Reading a nanobody interface on Arabidopsis BCAT1

A methionine lies on a helix of our target, its flexible, oily side chain flanked by a leucine and an isoleucine in a site otherwise rich in charges. The target is mitochondrial branched-chain-amino-acid aminotransferase 1 (BCAT1) from Arabidopsis thaliana, and the binder is a nanobody. Every structure and binding outcome here comes from computation, with nothing measured at the bench.

Target sequence: KIWGFRMHGTKAAASVVEEHVSGAEREDEEYADVDWDNLGFSLVRTDFMFATKSCRDGNFEQGYLSRYGNIELNPAAGILNYGQGLIEGMKAYRGEDGRVLLFRPELNAMRMKIGAERMCMHSPSVHQFIEGVKQTVLANRRWVPPPGKGSLYLRPLLFGSGASLGVAAASEYTFLVFGSPVQNYFKEGTAALNLYVEEVIPRAYLGGTGGVKAISNYGPVLEVMRRAKSRGFSDVLYLDADTGKNIEEVSAANIFLVKGNTIVTPATSGTILGGITRKSIIEIALDLGYKVEERSVPVEELKEAEEVFCTGTAAGVASVGSITFKNTRTEYKVGDGIVTQQLRSILVGIQTGSIQDTKDWVLQIA

Starting nanobody: EVQLLESGGGEVQPGGSLRLSCAASGFTFSWYDINWYRQAPGKQREWVSTIYSGGATAYAESVEGRFTISRDNAKNTLYLQMSSLRAEDTAVYYCAAGYIRWQVDHWGQGTLVTVKP

Backbone model:
Amino acid sequence: KIWGFRMHGTKAAASVVEEHVSGAEREDEEYADVDWDNLGFSLVRTDFMFATKSCRDGNFEQGYLSRYGNIELNPAAGILNYGQGLIEGMKAYRGEDGRVLLFRPELNAMRMKIGAERMCMHSPSVHQFIEGVKQTVLANRRWVPPPGKGSLYLRPLLFGSGASLGVAAASEYTFLVFGSPVQNYFKEGTAALNLYVEEVIPRAYLGGTGGVKAISNYGPVLEVMRRAKSRGFSDVLYLDADTGKNIEEVSAANIFLVKGNTIVTPATSGTILGGITRKSIIEIALDLGYKVEERSVPVEELKEAEEVFCTGTAAGVASVGSITFKNTRTEYKVGDGIVTQQLRSILVGIQTGSIQDTKDWVLQIA
Amino acid sequence: EVQLLESGGGEVQPGGSLRLSCAASGFTFSWYDINWYRQAPGKQREWVSTIYSGGATAYAESVEGRFTISRDNAKNTLYLQMSSLRAEDTAVYYCAAGYIRWQVDHWGQGTLVTVKP
């Protein structure tokens, strides 16, 4: 009666139902018709997306659900002309007990707000951000994979939608949330990355936007990543722009070194994105009794590491099998029984509810 | 408006103990990593300890084993229990809040700790 039927409206009454339907259980089936065993990390269209926009005073409207679809933009929109936009990335998980969980969503909201300040944008409040994400997940509940079969990847997106020809902040901002079901970044769960150290083109520099999740940060990494992939590498590892001597991060993930009982990661001093997986792994490692060092990390230190891993929402905690710097290939421990796997298992356990959340990190939404 | 108010500083003999407090208001305390920094006369401000939003703790080598950081999210209060104090611990101690440890958004006014020689 309420669920599903009204989501595909054909007339004015159906459109009203679609726009104001509760986000809870909108379908008459528990799961979408998806081959859950063969999901990748490619876009799969879902039923609904959440949208809102700023008022004249910079506050955002309550927002609404609409069917997943194209958006219309004025050709002079700030995002199209001046790159005024931010993304977030997060996942909804289905636990074995049927709960639907978000992981530390307030951190994503805070990161978007910080990024908006950097980009001279209005942003939704933390509450509005989380509410929009919750509505999106609930409206797309049948697209949240079964336990063990992946997650619903969520893309909060904030951009200047108001029209302007001058280099100026947009007059209107649009906040969207959409999702796509995905599996783990690597189907085998233990796939190891092979990285190439990029010495010429930095990812970020002091005074730039590398410390926030600006849309404009990602176009420039495409050429460098393409060249590395054409040589058989998984991705590149960037060095700092100032000296060219310290490692920073990969294209869209943070990096960690394991050296005995010490775990080392480059400090986030304005040129490295403050990853939420990175932050969570630091906290987990400290609770387990590891020393954790957040500091400058000379590229030569790669030879001293026993393990190397990357962290990101998409990849989770991903082992690095090798890093090539100049003409030297260094190989690292991978597989079961290593620190990387211990950290990955705890993080995934918390995210999916199989490990008790003593830190109040998960938010149950269903 | 955001406030961070330190208290608990004072004079103490070498080997003694002090407990610093930092009362926070104007923001959602539980979402932030909260830090203690200190600045001795004539020196640069230095990091002392962090308690992450999830409860994990980290310490500078100079204070590890002697200082304990804690937080009470219900009372929006940060603590630093200092023991086995040394002359070199003499400094103004600042509480600081940030989304991440190295990007401090808010600073307190500081509280003076003096360890008498």

Numbering runs sequentially along each chain and follows no antibody scheme. The methionine is target Met110, and the nanobody's CDR1 and CDR3 loops meet over it. CDR2 lies against a second target helix, which carries Lys279, Glu283 and Leu286. Each candidate makes one mutation in the best design so far, beginning with the starting nanobody.

Binder Tyr99, in CDR3, rests against target Leu107, Met110 and Ile114 and hydrogen-bonds to the Leu107 backbone. What happens when Y99Q exchanges its ring for an amide?

Result: The candidate scores below the start, so tyrosine stays. Gln99 keeps only the Met110 contact. Neighboring CDR3 residues gain contacts with target Thr268 and Glu294, but these apparently cannot replace a ring covering the hydrophobic patch.

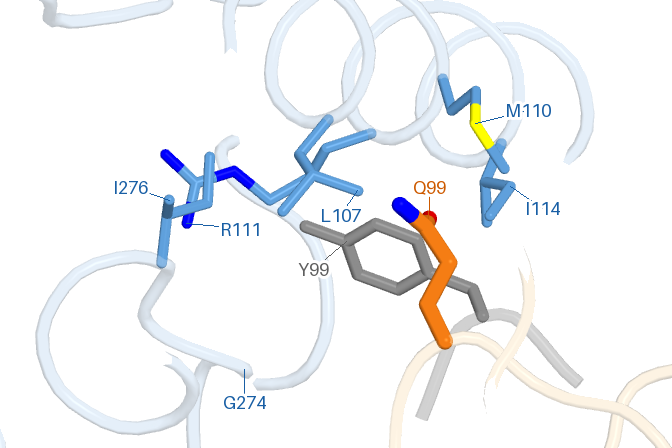
Y99Q is shown near Leu107, Met110 and Ile114, with the old side chain gray, the new one orange and the target's residues blue. These views use one predicted model apiece and draw its polar contacts as dashes; the description keeps to bonds found in a majority of the models.

In CDR2, binder Ala58 only grazes target Leu286. How does the longer, polar side chain of A58N fare?

Result: Predicted binding is improved, and A58N is carried forward. Asn58 lies against Leu286 and hydrogen-bonds to the backbone of target Val292, in a strand. Its amide probably helps by reaching a partner unavailable to a methyl group.

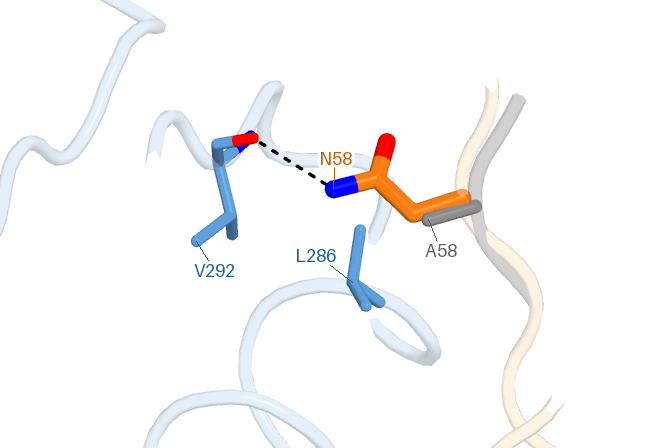
A58N is shown with target Leu286 and Val292.

Binder Trp31, in CDR1, covers target Glu106, Met110 and Val126. What does the smaller ring of W31F do?

Result: Predicted binding is essentially unchanged, and the mutation is not kept. Phe31 touches the same residues, which suggests that this packing does not need tryptophan's double ring.

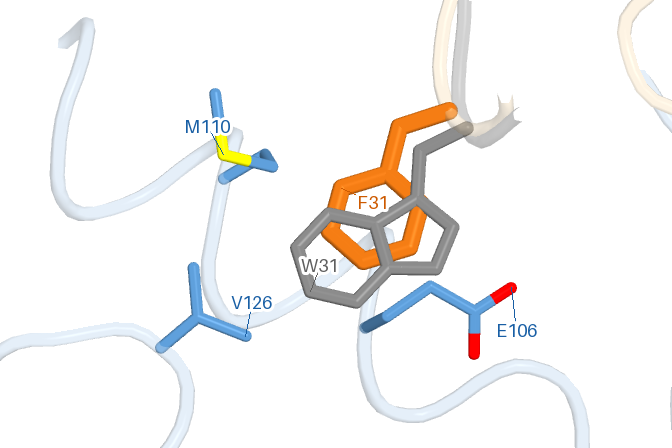
W31F is shown with target Glu106, Met110 and Val126.

Binder Ser53, in CDR2, hydrogen-bonds to target Arg104 and Lys279. What would you expect from S53K?

Result: This candidate is far less likely to bind, by the model, and serine stays. The nanobody has no reliable placement, so we cannot read new contacts. A plausible cause is that a long, positive side chain crowds and repels the serine's two positive partners.

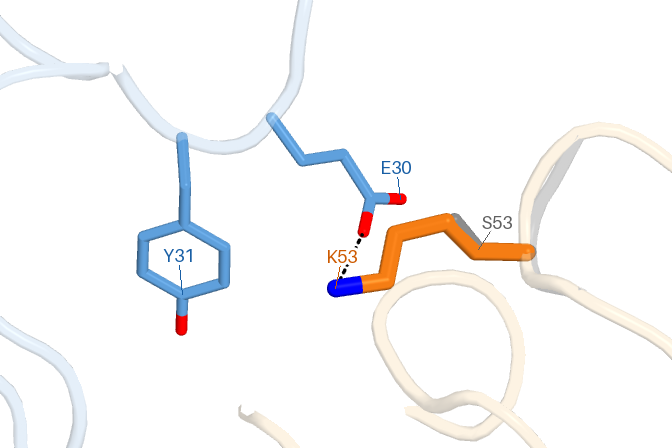
S53K is shown with target Glu30 and Tyr31, the old binder laid onto the new pose.

Binder Trp31 still sits on target Glu106, Met110 and Val126. How does W31Y, a single ring bearing a hydroxyl, compare?

Result: The modelled interaction gets stronger, and W31Y joins A58N. Tyr31 touches Glu106 and Met110 but leaves Val126, while the backbones of binder Gly55 and Ala56 gain hydrogen bonds to target Glu283. Since phenylalanine brings no gain, the hydroxyl seems to matter, perhaps by suiting the patch's polar edge, though it shows no hydrogen bond of its own.

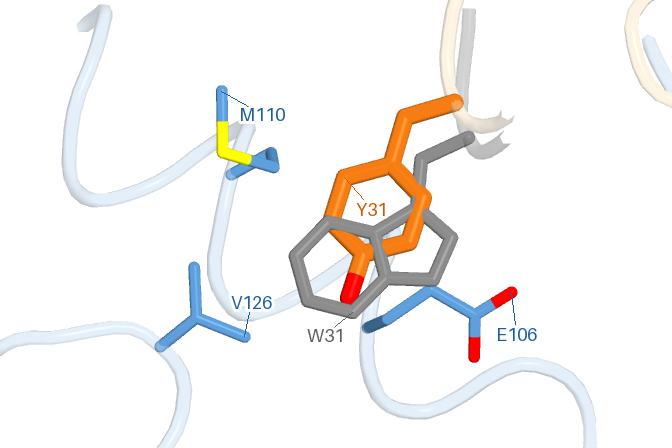
W31Y is shown with target Glu106, Met110 and Val126.

Binder Ala56, in CDR2, touches target Glu283 and Leu286, and its backbone bonds to Glu283. What follows from A56N?

Result: The candidate scores about level with the best design so far and is set aside. Asn56 keeps those contacts and adds hydrogen bonds to target Asp287 and Lys359. However, the pose shifts, and binder Gly54, Gly55 and Asn58 lose contacts with target Lys359, Glu283 and Leu286, respectively. The gains and losses may cancel.

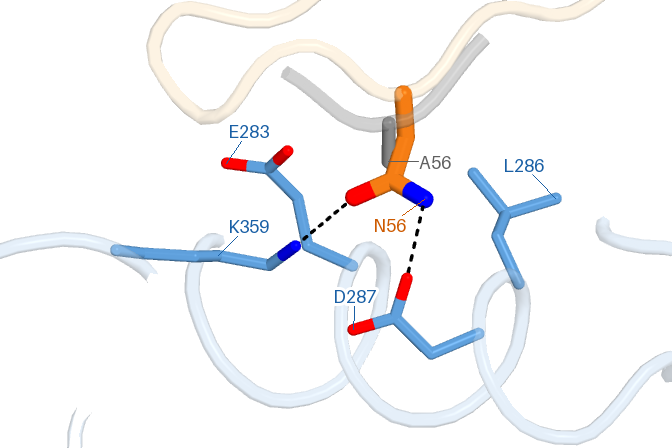
A56N is shown with target Glu283, Leu286, Asp287 and Lys359.

Take the same binder alanine, against target Glu283 and Leu286. What if A56H puts a ring there?

Result: Predicted binding is sharply reduced, and Ala56 remains. The model cannot settle on a trustworthy complex. One possibility is that a rigid ring so near the backbone does not fit where CDR2 presses against the helix.

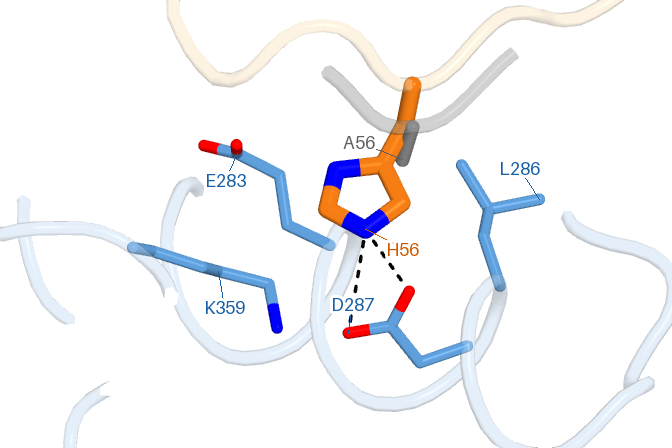
A56H is shown with target Glu283, Leu286, Asp287 and Lys359.

In the best design so far, binder Tyr99 contacts target Met110 and Ile114, without its initial hydrogen bond. What does removing its hydroxyl through Y99F do?

Result: The candidate is predicted to bind more tightly, and Y99F is kept. Phe99 reaches target Leu107 as well as Met110 and Ile114. Taken with the glutamine candidate, this suggests that the patch favors a ring with no polar tip to bury.

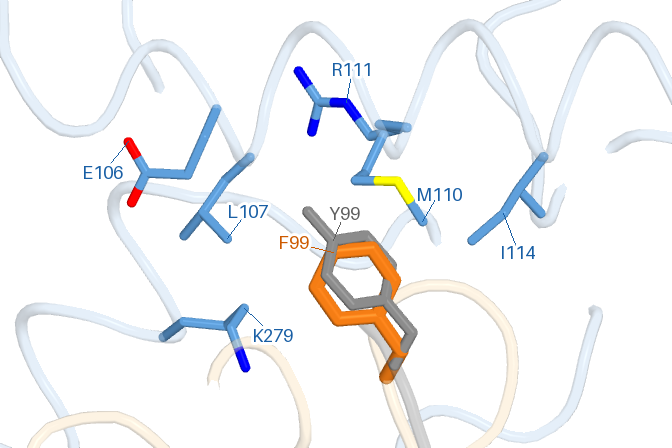
Y99F is shown with target residues including Leu107, Met110 and Ile114.

Next door in CDR3, binder Ile100 leans on target Arg111 and Gly274. How does a negative charge fare here, with I100E?

Result: The modelled interaction holds about steady, so isoleucine stays. Glu100 hydrogen-bonds to target Thr268 and forms salt bridges with target Arg278 and Lys279, while binder Arg101 loses its packing against target Gly211 and Val212. The cost of stripping water from a flexible, charged side chain may offset the new attractions.

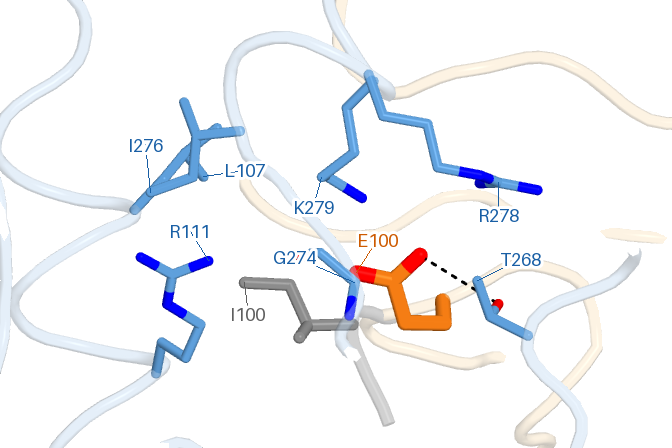
I100E is shown with target residues including Arg111, Thr268, Arg278 and Lys279.

Binder Gln103, also in CDR3, shares a backbone-to-backbone hydrogen bond with target Thr268. What do you predict for Q103Y?

Result: It is predicted to bind more weakly and is dropped. Tyr103 lies against target Ile114, the Thr268 bond is gone, and binder Ile100 loses touch with target Gly274. The ring may draw CDR3 out of a more favorable arrangement.

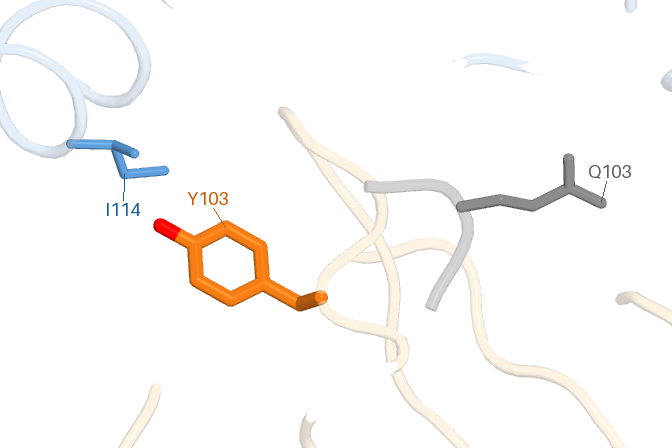
Q103Y is shown with target Ile114, the old binder laid onto the new pose.

Return to binder Ile100, against target Arg111 and Gly274. What happens with the shorter acid, I100D?

Result: This candidate scores above the best design so far and takes its place. Asp100 hydrogen-bonds to target Thr268, the backbone of binder Phe99 bonds to target Lys279, and binder Tyr32 meets target Met110. Glutamate makes these gains too, so they do not explain the difference. Aspartate may simply give up less freedom when held in place.

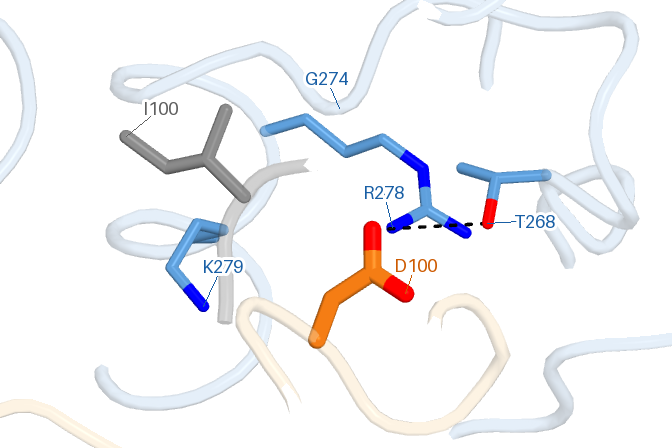
I100D is shown with target Thr268, Gly274, Arg278 and Lys279, the old binder laid onto the new pose.

Binder Tyr32, in CDR1, now rests on target Met110. What is the effect of trimming it with Y32S?

Result: Predicted binding is about the same, and tyrosine is retained. Ser32 makes no lasting contact with the target, while binder Asp100 and Gln103 gain packing against target Thr268. Either the ring contributes little or these CDR3 changes compensate.

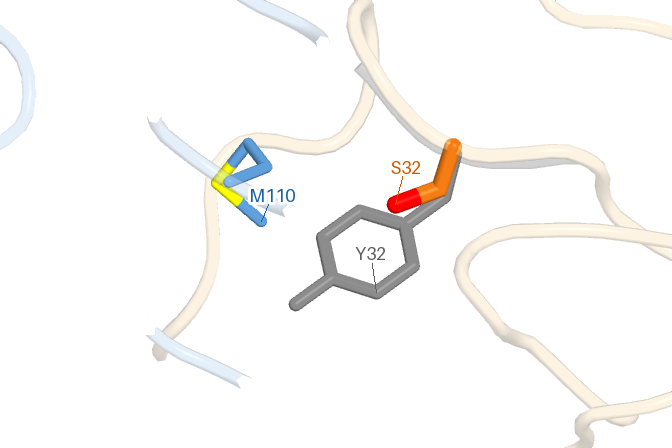
Y32S is shown with target Met110.

Binder Ala56 still touches target Glu283 and Leu286, on an acidic stretch of helix. How does the positive charge of A56R fare?

Result: The modelled interaction gets weaker, and alanine stays. Arg56 forms a salt bridge with target Asp287, but binder Gly54 loses its bond to target Lys359 and binder Asn58 comes off Leu286. None of the larger residues tried here beats alanine, probably because they disturb the loop's fit. Size is not the whole story, since arginine is tolerated better than histidine.

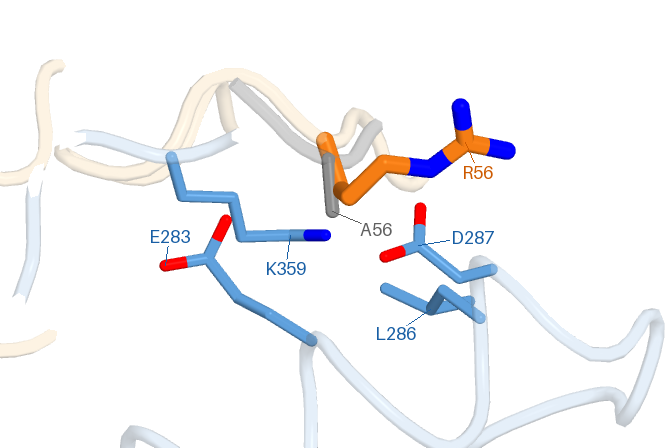
A56R is shown with target Glu283, Leu286, Asp287 and Lys359.

Binder Gly54, in CDR2, hydrogen-bonds through its backbone to target Glu283 and Lys359. What happens when G54D gives it a side chain?

Result: The candidate scores far below the best design so far, and glycine is kept. Its placement is too uncertain for contacts to be interpreted. Aspartate could repel Glu283, or the turn may need a backbone shape that glycine adopts most easily.

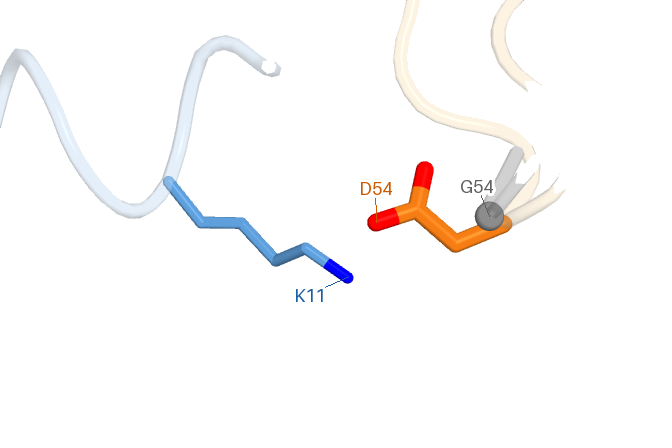
G54D is shown with target Lys11, the old binder laid onto the new pose.

The best design overall is W31Y/A58N/Y99F/I100D. It is predicted to bind far more tightly than the start, and its interface is modelled with confidence.

Final sequence: EVQLLESGGGEVQPGGSLRLSCAASGFTFSYYDINWYRQAPGKQREWVSTIYSGGATNYAESVEGRFTISRDNAKNTLYLQMSSLRAEDTAVYYCAAGFDRWQVDHWGQGTLVTVKP

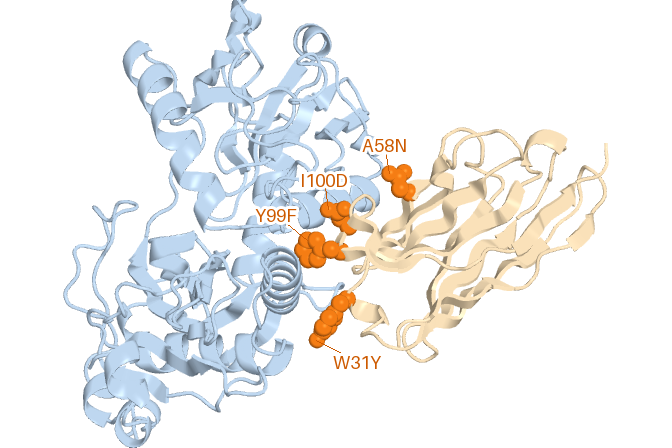
The whole final complex is shown with the target pale blue, the binder pale orange and the side chains of W31Y/A58N/Y99F/I100D as orange spheres.

So what does this target want from a binder? Around target Met110, the predictions favor aromatic rings: phenylalanine at binder position 99, over target Leu107 and Ile114, and tyrosine at binder position 31, beside target Glu106. The ring at binder position 32 appears dispensable. Short polar side chains are favored where they find a partner, with binder Asn58 reaching the target Val292 backbone and binder Asp100 reaching target Thr268. Against the Glu283 helix, the predictions favor keeping binder Ser53, Gly54 and Ala56 small.

The modelled interface also includes binder Asp33 paired with target Lys279, binder Tyr52 on that same helix, and binder Arg101 and Trp102 at target Glu294, though no candidate tests these positions. The predictions argue against lysine at binder position 53, aspartate at 54, histidine or arginine at 56, glutamine at 99 and tyrosine at 103. They do not reliably reward an extra salt bridge or hydrogen bond, so weigh each new contact against what the neighboring residues lose.